Mutations in a minibinder against a bacterial nuclear transport factor 2 family protein

The target is a bacterial protein of the nuclear transport factor 2 family.

Target sequence: MALKEVDDQTADPKSAAIADLMQRYFDAIYDGDVAALREIFHPENRLAGMRGDEERYSSLQQFLDRVERRPNQDAYDYKLLSIDRSGRAGVAKISYRYHGVDFVDYMAVLELDGIWRIVAKSFDGYYVDEND

Starting binder sequence: GEIPLRPNKSEMRRAAERLKEEGVSFDPDTDDPRVLAAFQEAQRLPFEEAAERMKRFLEERARQ

Computed backbone of the complex, before any changes:
């Protein structure tokens, strides 16, 4: 039997706080909860990535303007893949499906005054092929 | 590799409301680890499928 406590990326309180922040992101984006998203992102956050072959760059507000406010009808199959933290800085890797696009996001996170927030997101998105 | 996630609270409430219409109830604020684990797995399915999976789980528990 594998000993679960040996490979626990959330064993320390700061890494556990990052996992909680990612859970809050998943719940917020799944629920279309823009107010919650505004609380977990730093206002200076920038987003940069690929959606299919298209480069996408946006401010936080541009991202929030695009969030679907309707409850998501897709399965809640969001994944937190890893956390890499040093002190008050870190990166969480996550994956999920959002409105027909499979995303892998690298969420840069920072602890300021005891509060963890997302300060940058880079992503790669692949359109879902119905024959995949 | 995957770090476990807790059940989505909004989905728990939505499922509880849906199942109530079919005469099956559970507390969406439950601390019961078996209900939480069952929902964590069920929510990976589309909502209607997830609700049906939870209904079957709860009916099976009621017979025990």

All structures and effects described here are computed by a structural model, and none has been verified by measurement.

Round 1 places Arg44Val in the binder's second helix, and predicted binding is about level with the starting design. A long, positively charged side chain becomes a short, branched hydrophobic one. The model cannot place either version on the target with confidence, so there are no reliable contacts to compare. The starting design remains the parent sequence, on which the next mutations are made.

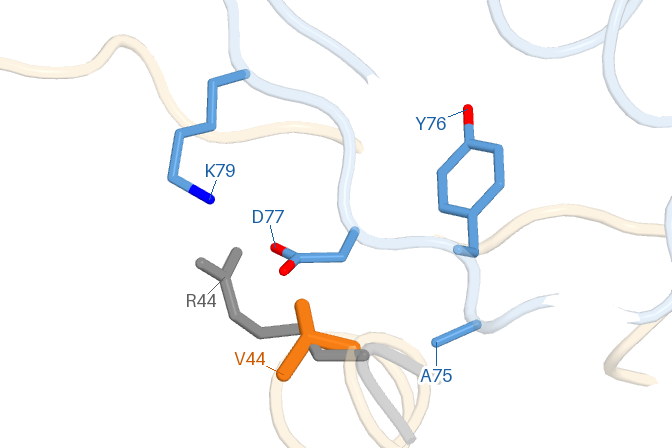
Arg44Val near target Ala75, Tyr76, Asp77 and Lys79, with the old side chain in gray, the new one in orange and target residues in blue. These views use one predicted model apiece and draw its polar contacts as dashes; only those that persist from model to model count as bonds in the text.

In round 2 the binder is altered by Leu5Phe, Arg6Tyr and Arg44Ser, and its predicted grip on the target loosens. Aromatic rings enter the N-terminal loop, and both that loop and the second helix give up a positive charge. The binding position is still uncertain, so contacts cannot explain the decline, and the mutations are dropped.

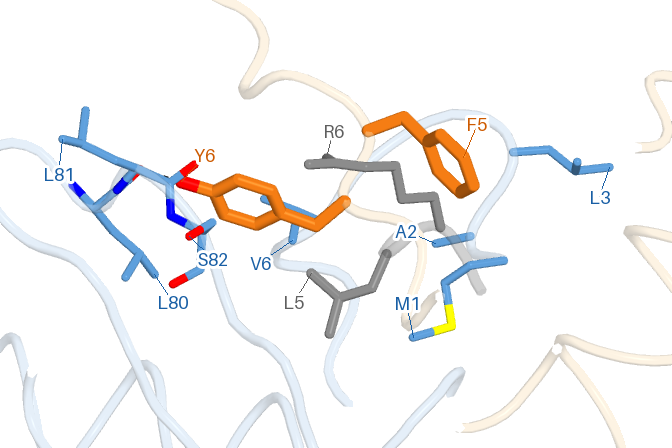
Leu5Phe and Arg6Tyr, with the old binder laid onto the new pose, near target residues including Leu80, Leu81 and Ser82.

On the prediction for round 3, Ile3Met, Leu5Tyr and Leu45Phe would make binding weaker. Branched aliphatic residues give way to a flexible methionine and a tyrosine in the N-terminal loop, and to a phenylalanine just after the second helix. These changes produce no dependable docking arrangement, and the parent sequence is kept.

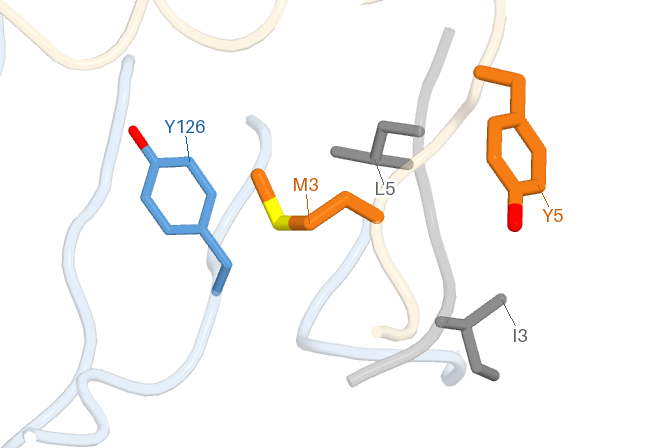
Ile3Met and Leu5Tyr, with the old binder laid onto the new pose, and target Tyr126.

Round 4 combines Ile3Leu, Arg6Pro and Asn8Gln, and predicted binding falls relative to the parent sequence. All lie in the N-terminal loop, where proline removes a charge and a backbone hydrogen-bond donor. With the complex still unresolved, the loss cannot be traced to any one mutation, and none is retained.

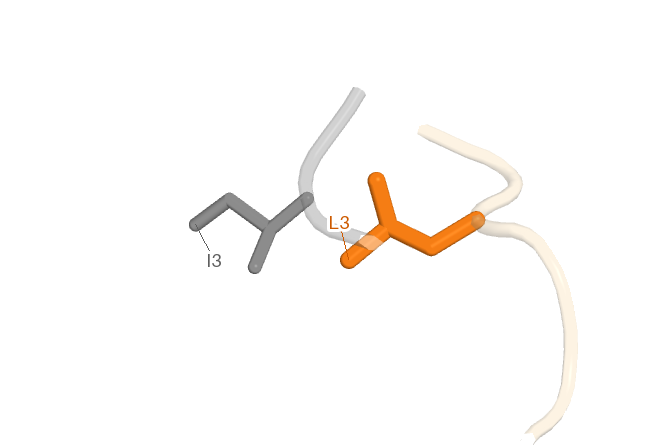
Ile3Leu, with the old binder laid onto the new pose and no target residue close enough to draw.

Round 5 alters the binder by Phe39Ala and Arg61Leu, and its modelled hold on the target tightens. The model now settles on a pose, although neither Ala39 in the second helix nor Leu61 in the third makes a persistent contact with the target. Removing a bulky ring and replacing a charge with a hydrophobic group may change how the binder's helices fit together, but the contacts do not show this or separate the two effects. Both mutations enter the parent sequence.

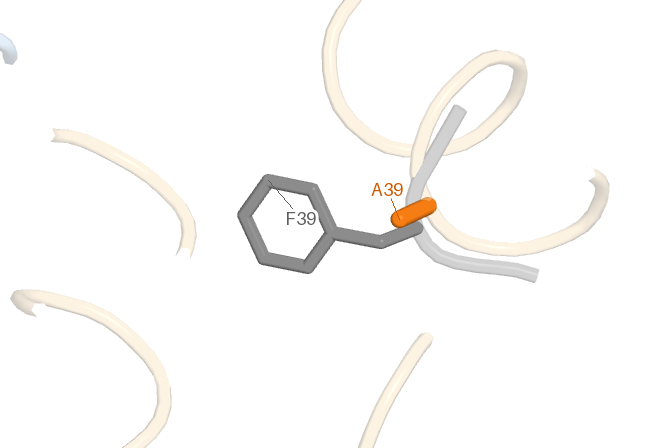
Phe39Ala, with no target residue close enough to draw.

In round 6, Glu11Leu is predicted to make binding much stronger. Binder position 11, in the first helix, lies against target Tyr30 both before and after the change. Leucine offers the aromatic ring a nonpolar surface and removes a negative charge near a target helix that carries Asp27 and Asp31, either of which could account for the gain. The improvement comes even though binder Leu5 loses contact with target Leu80, and binder Arg44 with target Asp77. Glu11Leu is carried forward.

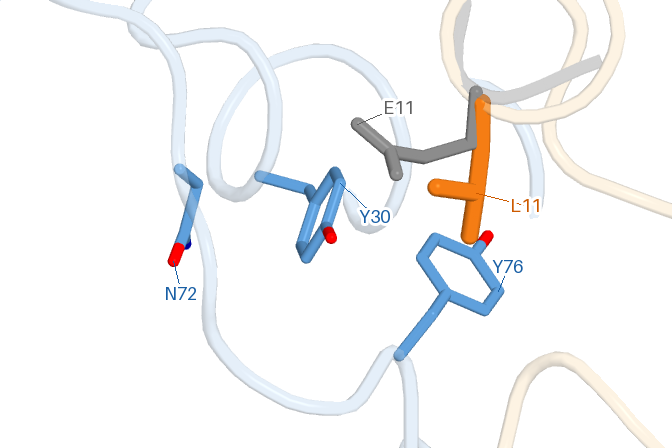
Glu11Leu with target Tyr30, Asn72 and Tyr76.

Round 7 introduces Asn8Ser, Leu11His and Ser25Glu, with predicted binding essentially unchanged. Like asparagine, serine at binder position 8 hydrogen-bonds to target Asp27 and touches Tyr76, but it no longer reaches Tyr30. His11 takes the place of leucine against Tyr30, and loop position 25 stays clear of the target. Binder Arg14 also meets Tyr30, and the Leu5 and Arg44 contacts return. Histidine's apparent acceptability suggests that avoiding a negative charge at position 11 matters more than being strictly hydrophobic, though the other mutations could mask a cost. The parent sequence stays as it is.

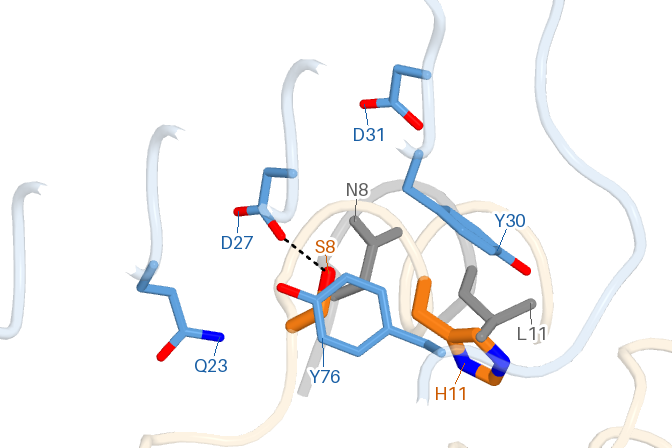
Asn8Ser and Leu11His with target Gln23, Asp27, Tyr30, Asp31 and Tyr76.

In round 8 the binder receives Arg6Gln and Asn8Gln, and its predicted grip weakens. Binder Arg6 forms a salt bridge with target Asp20 and rests against Gln23, whereas neutral glutamine keeps only the backbone hydrogen bond to Gln23. At position 8, the longer amide loses asparagine's hydrogen bond to target Asp27 and its contact with Tyr76, merely grazing Asp27 and Tyr30. A poorer match to this acidic helix is a plausible cause, but the two mutations are not tested separately. Both are discarded.

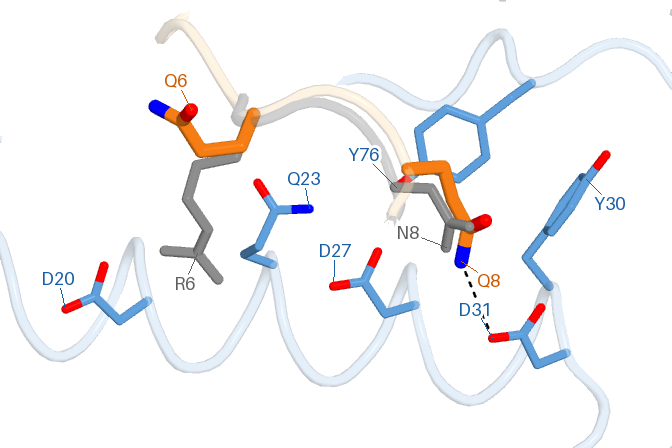
Arg6Gln and Asn8Gln with target Asp20, Gln23, Asp27, Tyr30, Asp31 and Tyr76.

According to the model, Glu59Leu in round 9 would make little difference to binding. Neither side chain at this position in the third helix engages the target. Elsewhere, binder Leu5 gains contact with target Leu80 and binder Phe47 with Tyr30, while the Arg6 salt bridge to Asp20, its packing with Gln23 and the Asn8 hydrogen bond to Asp27 disappear. Those polar links can evidently lapse without a net predicted cost, which tempers the reading of round 8. The mutation is not adopted.

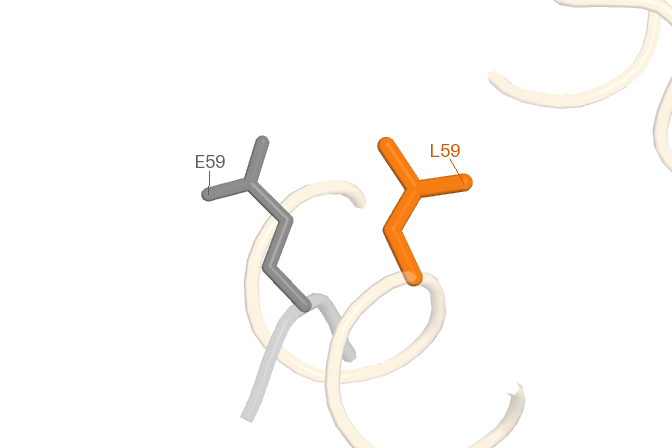
Glu59Leu, with no target residue close enough to draw.

Round 10 puts Gly1Trp at the binder's N terminus, and computed binding drops below that of the parent sequence. Glycine only brushes target Leu81, and tryptophan does little more, skimming Leu81 and Gln9. The large ring finds no pocket and probably stays exposed, though such faint contacts do not establish a cause. Binder Leu5 and Arg44 regain their contacts with target Leu80 and Asp77 without rescuing the design, and Gly1 is kept.

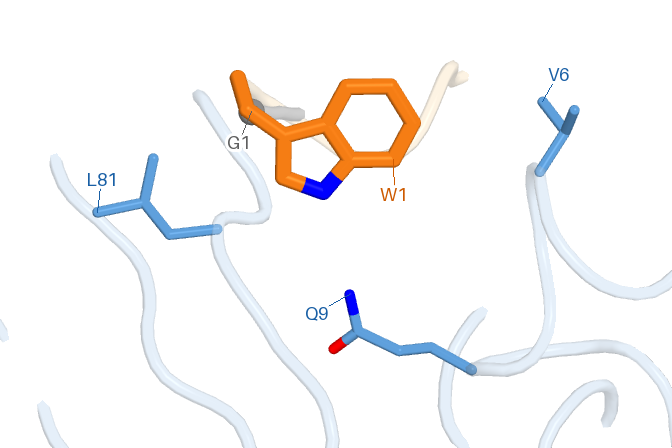
Gly1Trp with target Val6, Gln9 and Leu81.

Round 11 changes the binder by Glu2Ile, and the predicted hold on the target slackens. Both side chains lie against Lys79 on a target strand, and the same Leu5 and Arg44 contacts reappear. Glutamate makes no salt bridge in the model, but its negative charge may still complement the lysine in a way that isoleucine cannot. The parent sequence retains Glu2.

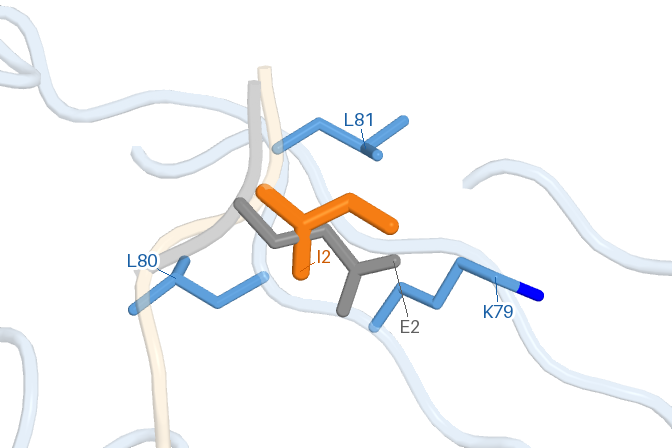
Glu2Ile with target Lys79, Leu80 and Leu81.

For round 12, the model indicates that Ser10Gln and Gln43Lys would weaken binding. Ser10, in the binder's first helix, hydrogen-bonds to target Asp31, while glutamine only touches that residue. Lys43, in the second helix, preserves glutamine's packing and backbone-to-backbone hydrogen bond with target Tyr76 and adds a further bond to the Tyr76 backbone. Binder Arg6 also gains a salt bridge with Asp27. The added contacts bring no net benefit, the cause of the decline is unclear, and neither mutation is kept.

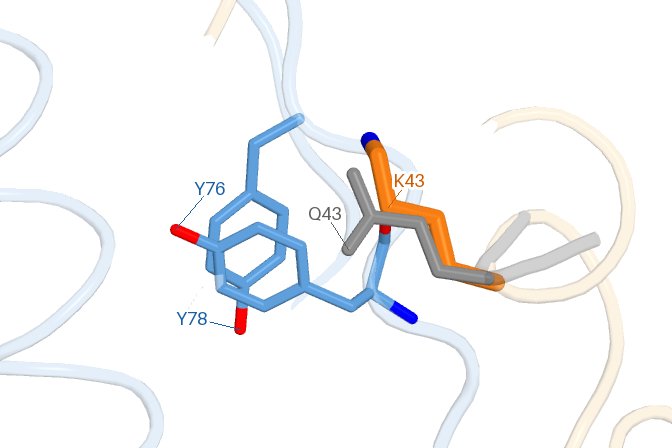
Gln43Lys with target Tyr76 and Tyr78.

Round 13 tests Glu2Phe, and predicted binding is lower than for the parent sequence. The ring leaves target Lys79, the partner of glutamate, and settles against Leu81. This hydrophobic pairing looks reasonable, yet it apparently fails to replace what an acidic residue provides beside the lysine, in agreement with Glu2Ile. The mutation is set aside.

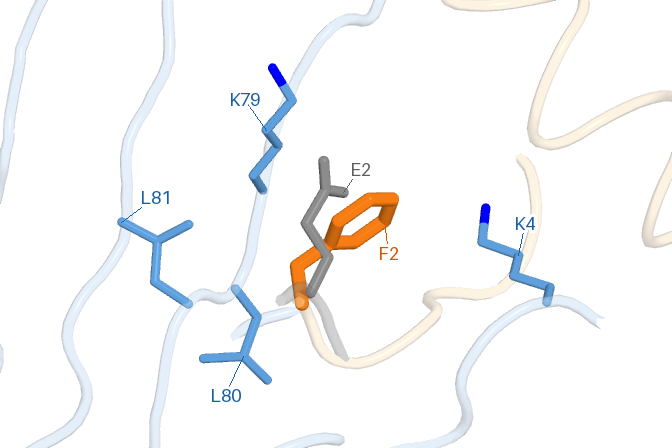
Glu2Phe with target Lys4, Lys79, Leu80 and Leu81.

In round 14 the binder is altered by Ser10Asp, and its predicted grip stays much as it was. The serine hydrogen bond to target Asp31 is lost, and aspartate makes no lasting contact in its place, as might be expected of like charges. That bond therefore seems to contribute little, and its loss alone is unlikely to explain round 12. The parent sequence keeps Ser10.

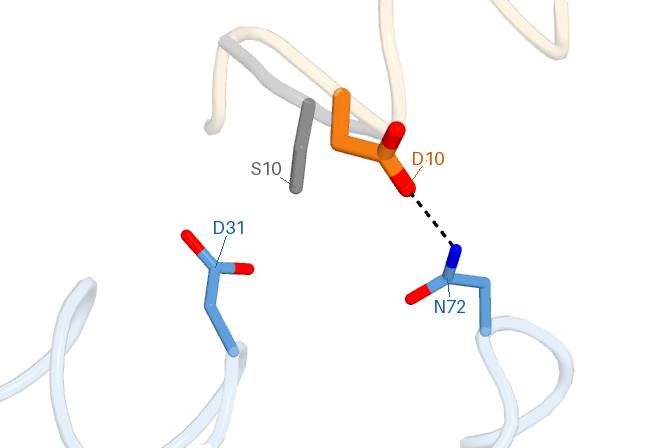
Ser10Asp with target Asp31 and Asn72.

On the prediction for round 15, Glu2Gln and Leu45Arg would reduce binding. Glutamine has nearly the shape of glutamate and still lies against target Lys79, but it is uncharged. Arginine at binder position 45 just grazes target Ala75, as leucine does. Binder Arg6 gains a salt bridge to Asp27, and Arg44 touches Asp77. The result fits a preference for negative charge at position 2, although Leu45Arg may share responsibility. The pair is not carried forward.

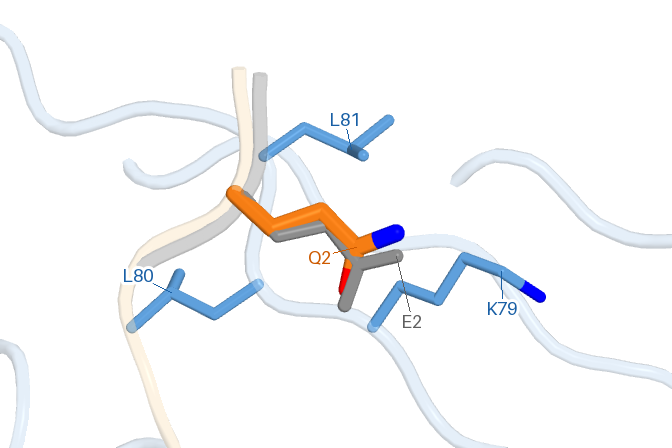
Glu2Gln with target Lys79, Leu80 and Leu81.

Round 16 makes Leu45Asn, and modelled binding declines. The marginal contact with target Ala75 disappears and the binder shifts on the target. Binder Arg14 loses a hydrogen bond to the backbone of target Asn72, while binder Leu5, Lys9 and Pro46 pick up contacts with Leu80, Asp27 and Ala75, respectively. Since leucine contributes so little directly, it may instead shape the loop between the second and third helices, a role that a small polar residue could fill poorly. Leu45 stays.

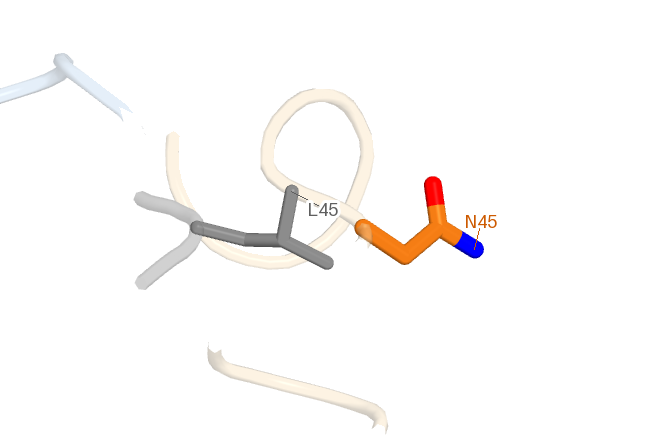
Leu45Asn, with the old binder laid onto the new pose and no target residue close enough to draw.

In round 17 the binder's own Asp31 is changed by Asp31Glu, and the predicted grip becomes firmer. The mutation keeps the charge and lengthens the side chain by one methylene, in a loop position that has no sustained contact with the target in either form. Binder Arg44 now rests against target Asp77, but that contact also appears in several weaker designs and does not explain the gain by itself. Asp31Glu joins the parent sequence.

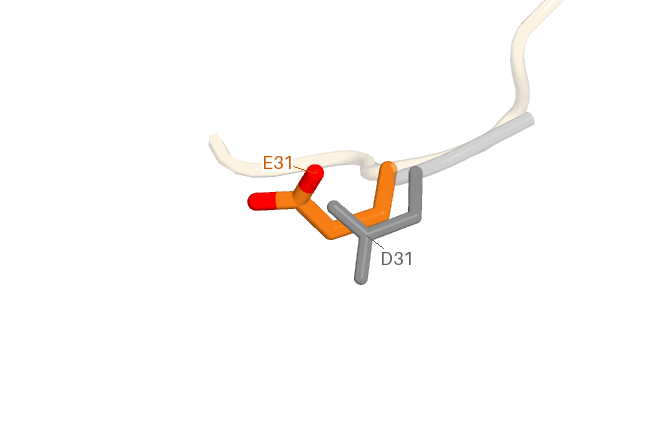
Binder Asp31Glu, with no target residue close enough to draw.

In round 18, Arg13Lys, Ala15Val and Ala51Val are expected to strengthen binding. Positions 13 and 15 lie in the first helix and position 51 in the third, and none engages the target before or after. Binder Arg44 gains a hydrogen bond to the backbone of target Tyr78. The larger valines may adjust the binder's internal packing and so the presentation of Arg44, but no single mutation can be credited. All three are carried forward.

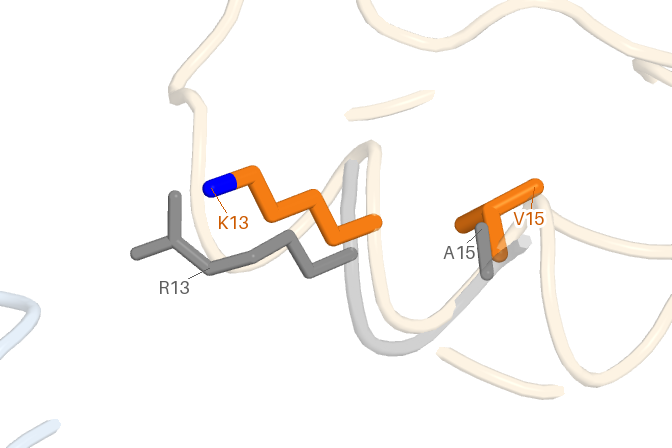
Arg13Lys and Ala15Val, with no target residue close enough to draw.

Round 19 applies Ile3Leu and Asn8Gln, and predicted binding falls sharply relative to the parent sequence. Leucine keeps isoleucine's backbone pairing with target Leu80 and its contacts with Gln9, Leu80 and Ile83, but loses Ser82. Gln8 still lies against Tyr30 and Tyr76, but its hydrogen bond moves from target Asp27 to Asp31. Binder Arg14 gains a bond to Gln73, while Arg44 loses its bond to the Tyr78 backbone. Isoleucine's branching near the backbone may suit pairing with a strand, and asparagine's shorter reach may suit Asp27, but the two effects cannot be separated. Neither mutation is kept.

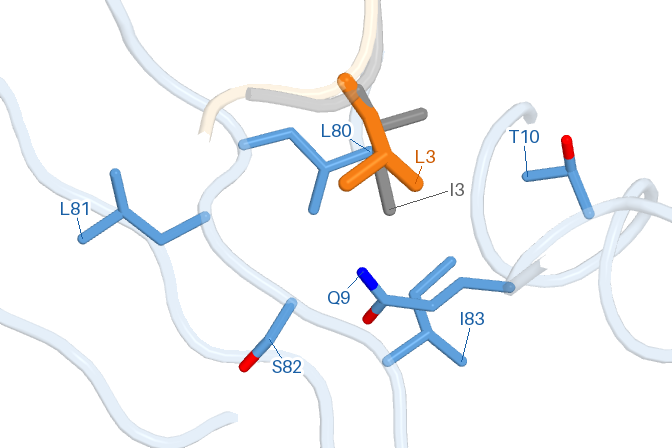
Ile3Leu with target Gln9, Thr10, Leu80, Leu81, Ser82 and Ile83.

The best design overall is the one from round 18, which carries Glu11Leu, Arg13Lys, Ala15Val, Asp31Glu, Phe39Ala, Ala51Val and Arg61Leu. It is predicted to bind far better than the starting design, with a confidently modelled interface.

Final binder sequence: GEIPLRPNKSLMKRVAERLKEEGVSFDPDTEDPRVLAAAQEAQRLPFEEAVERMKRFLEELARQ

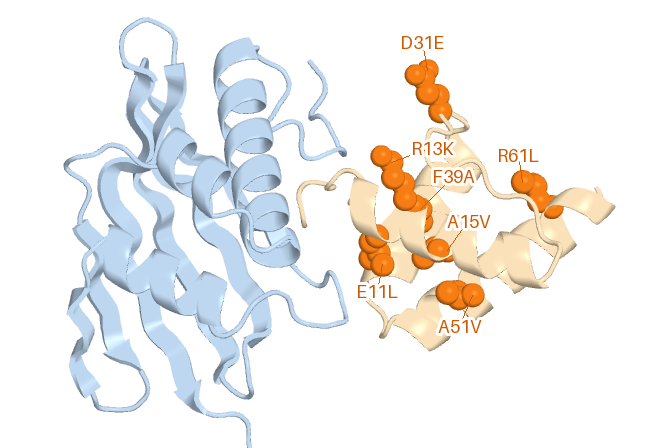
The whole final complex, with the target in pale blue, the binder in pale orange and side chains that differ from the start as orange spheres.

The predictions favor a binder whose N-terminal loop runs from the target's strand at Lys79 to Ile83 across to its acidic helix. Binder position 2 is best left acidic beside Lys79. Ile3 pairs its backbone with Leu80 and nestles among Gln9, Leu80, Ser82 and Ile83, while Leu5 supplies hydrophobic contact with Gln23, Phe26 and Tyr78. Along the helix, the model favors the positive Arg6 opposite Asp20 and a short hydrogen-bonding residue at position 8 opposite Asp27, whereas the bond from Ser10 to target Asp31 appears dispensable. The clearest preference is for an uncharged residue against Tyr30 at position 11, with leucine far ahead of glutamate.

A second patch rests on the target loop from Asp74 to Tyr78. Binder Gln43 and Phe47 make backbone-mediated hydrogen bonds with Tyr76 and Asp74, and Arg44 supplies a salt bridge to Asp77 and a bond to the Tyr78 backbone. The predictions disfavor tryptophan at position 1, neutral replacements at position 2 and polar replacements for Leu45, as well as glutamine at position 8, although that is only ever tested alongside other mutations. They also favor the retained mutations away from the interface, which presumably help by shaping the binder that presents these two patches.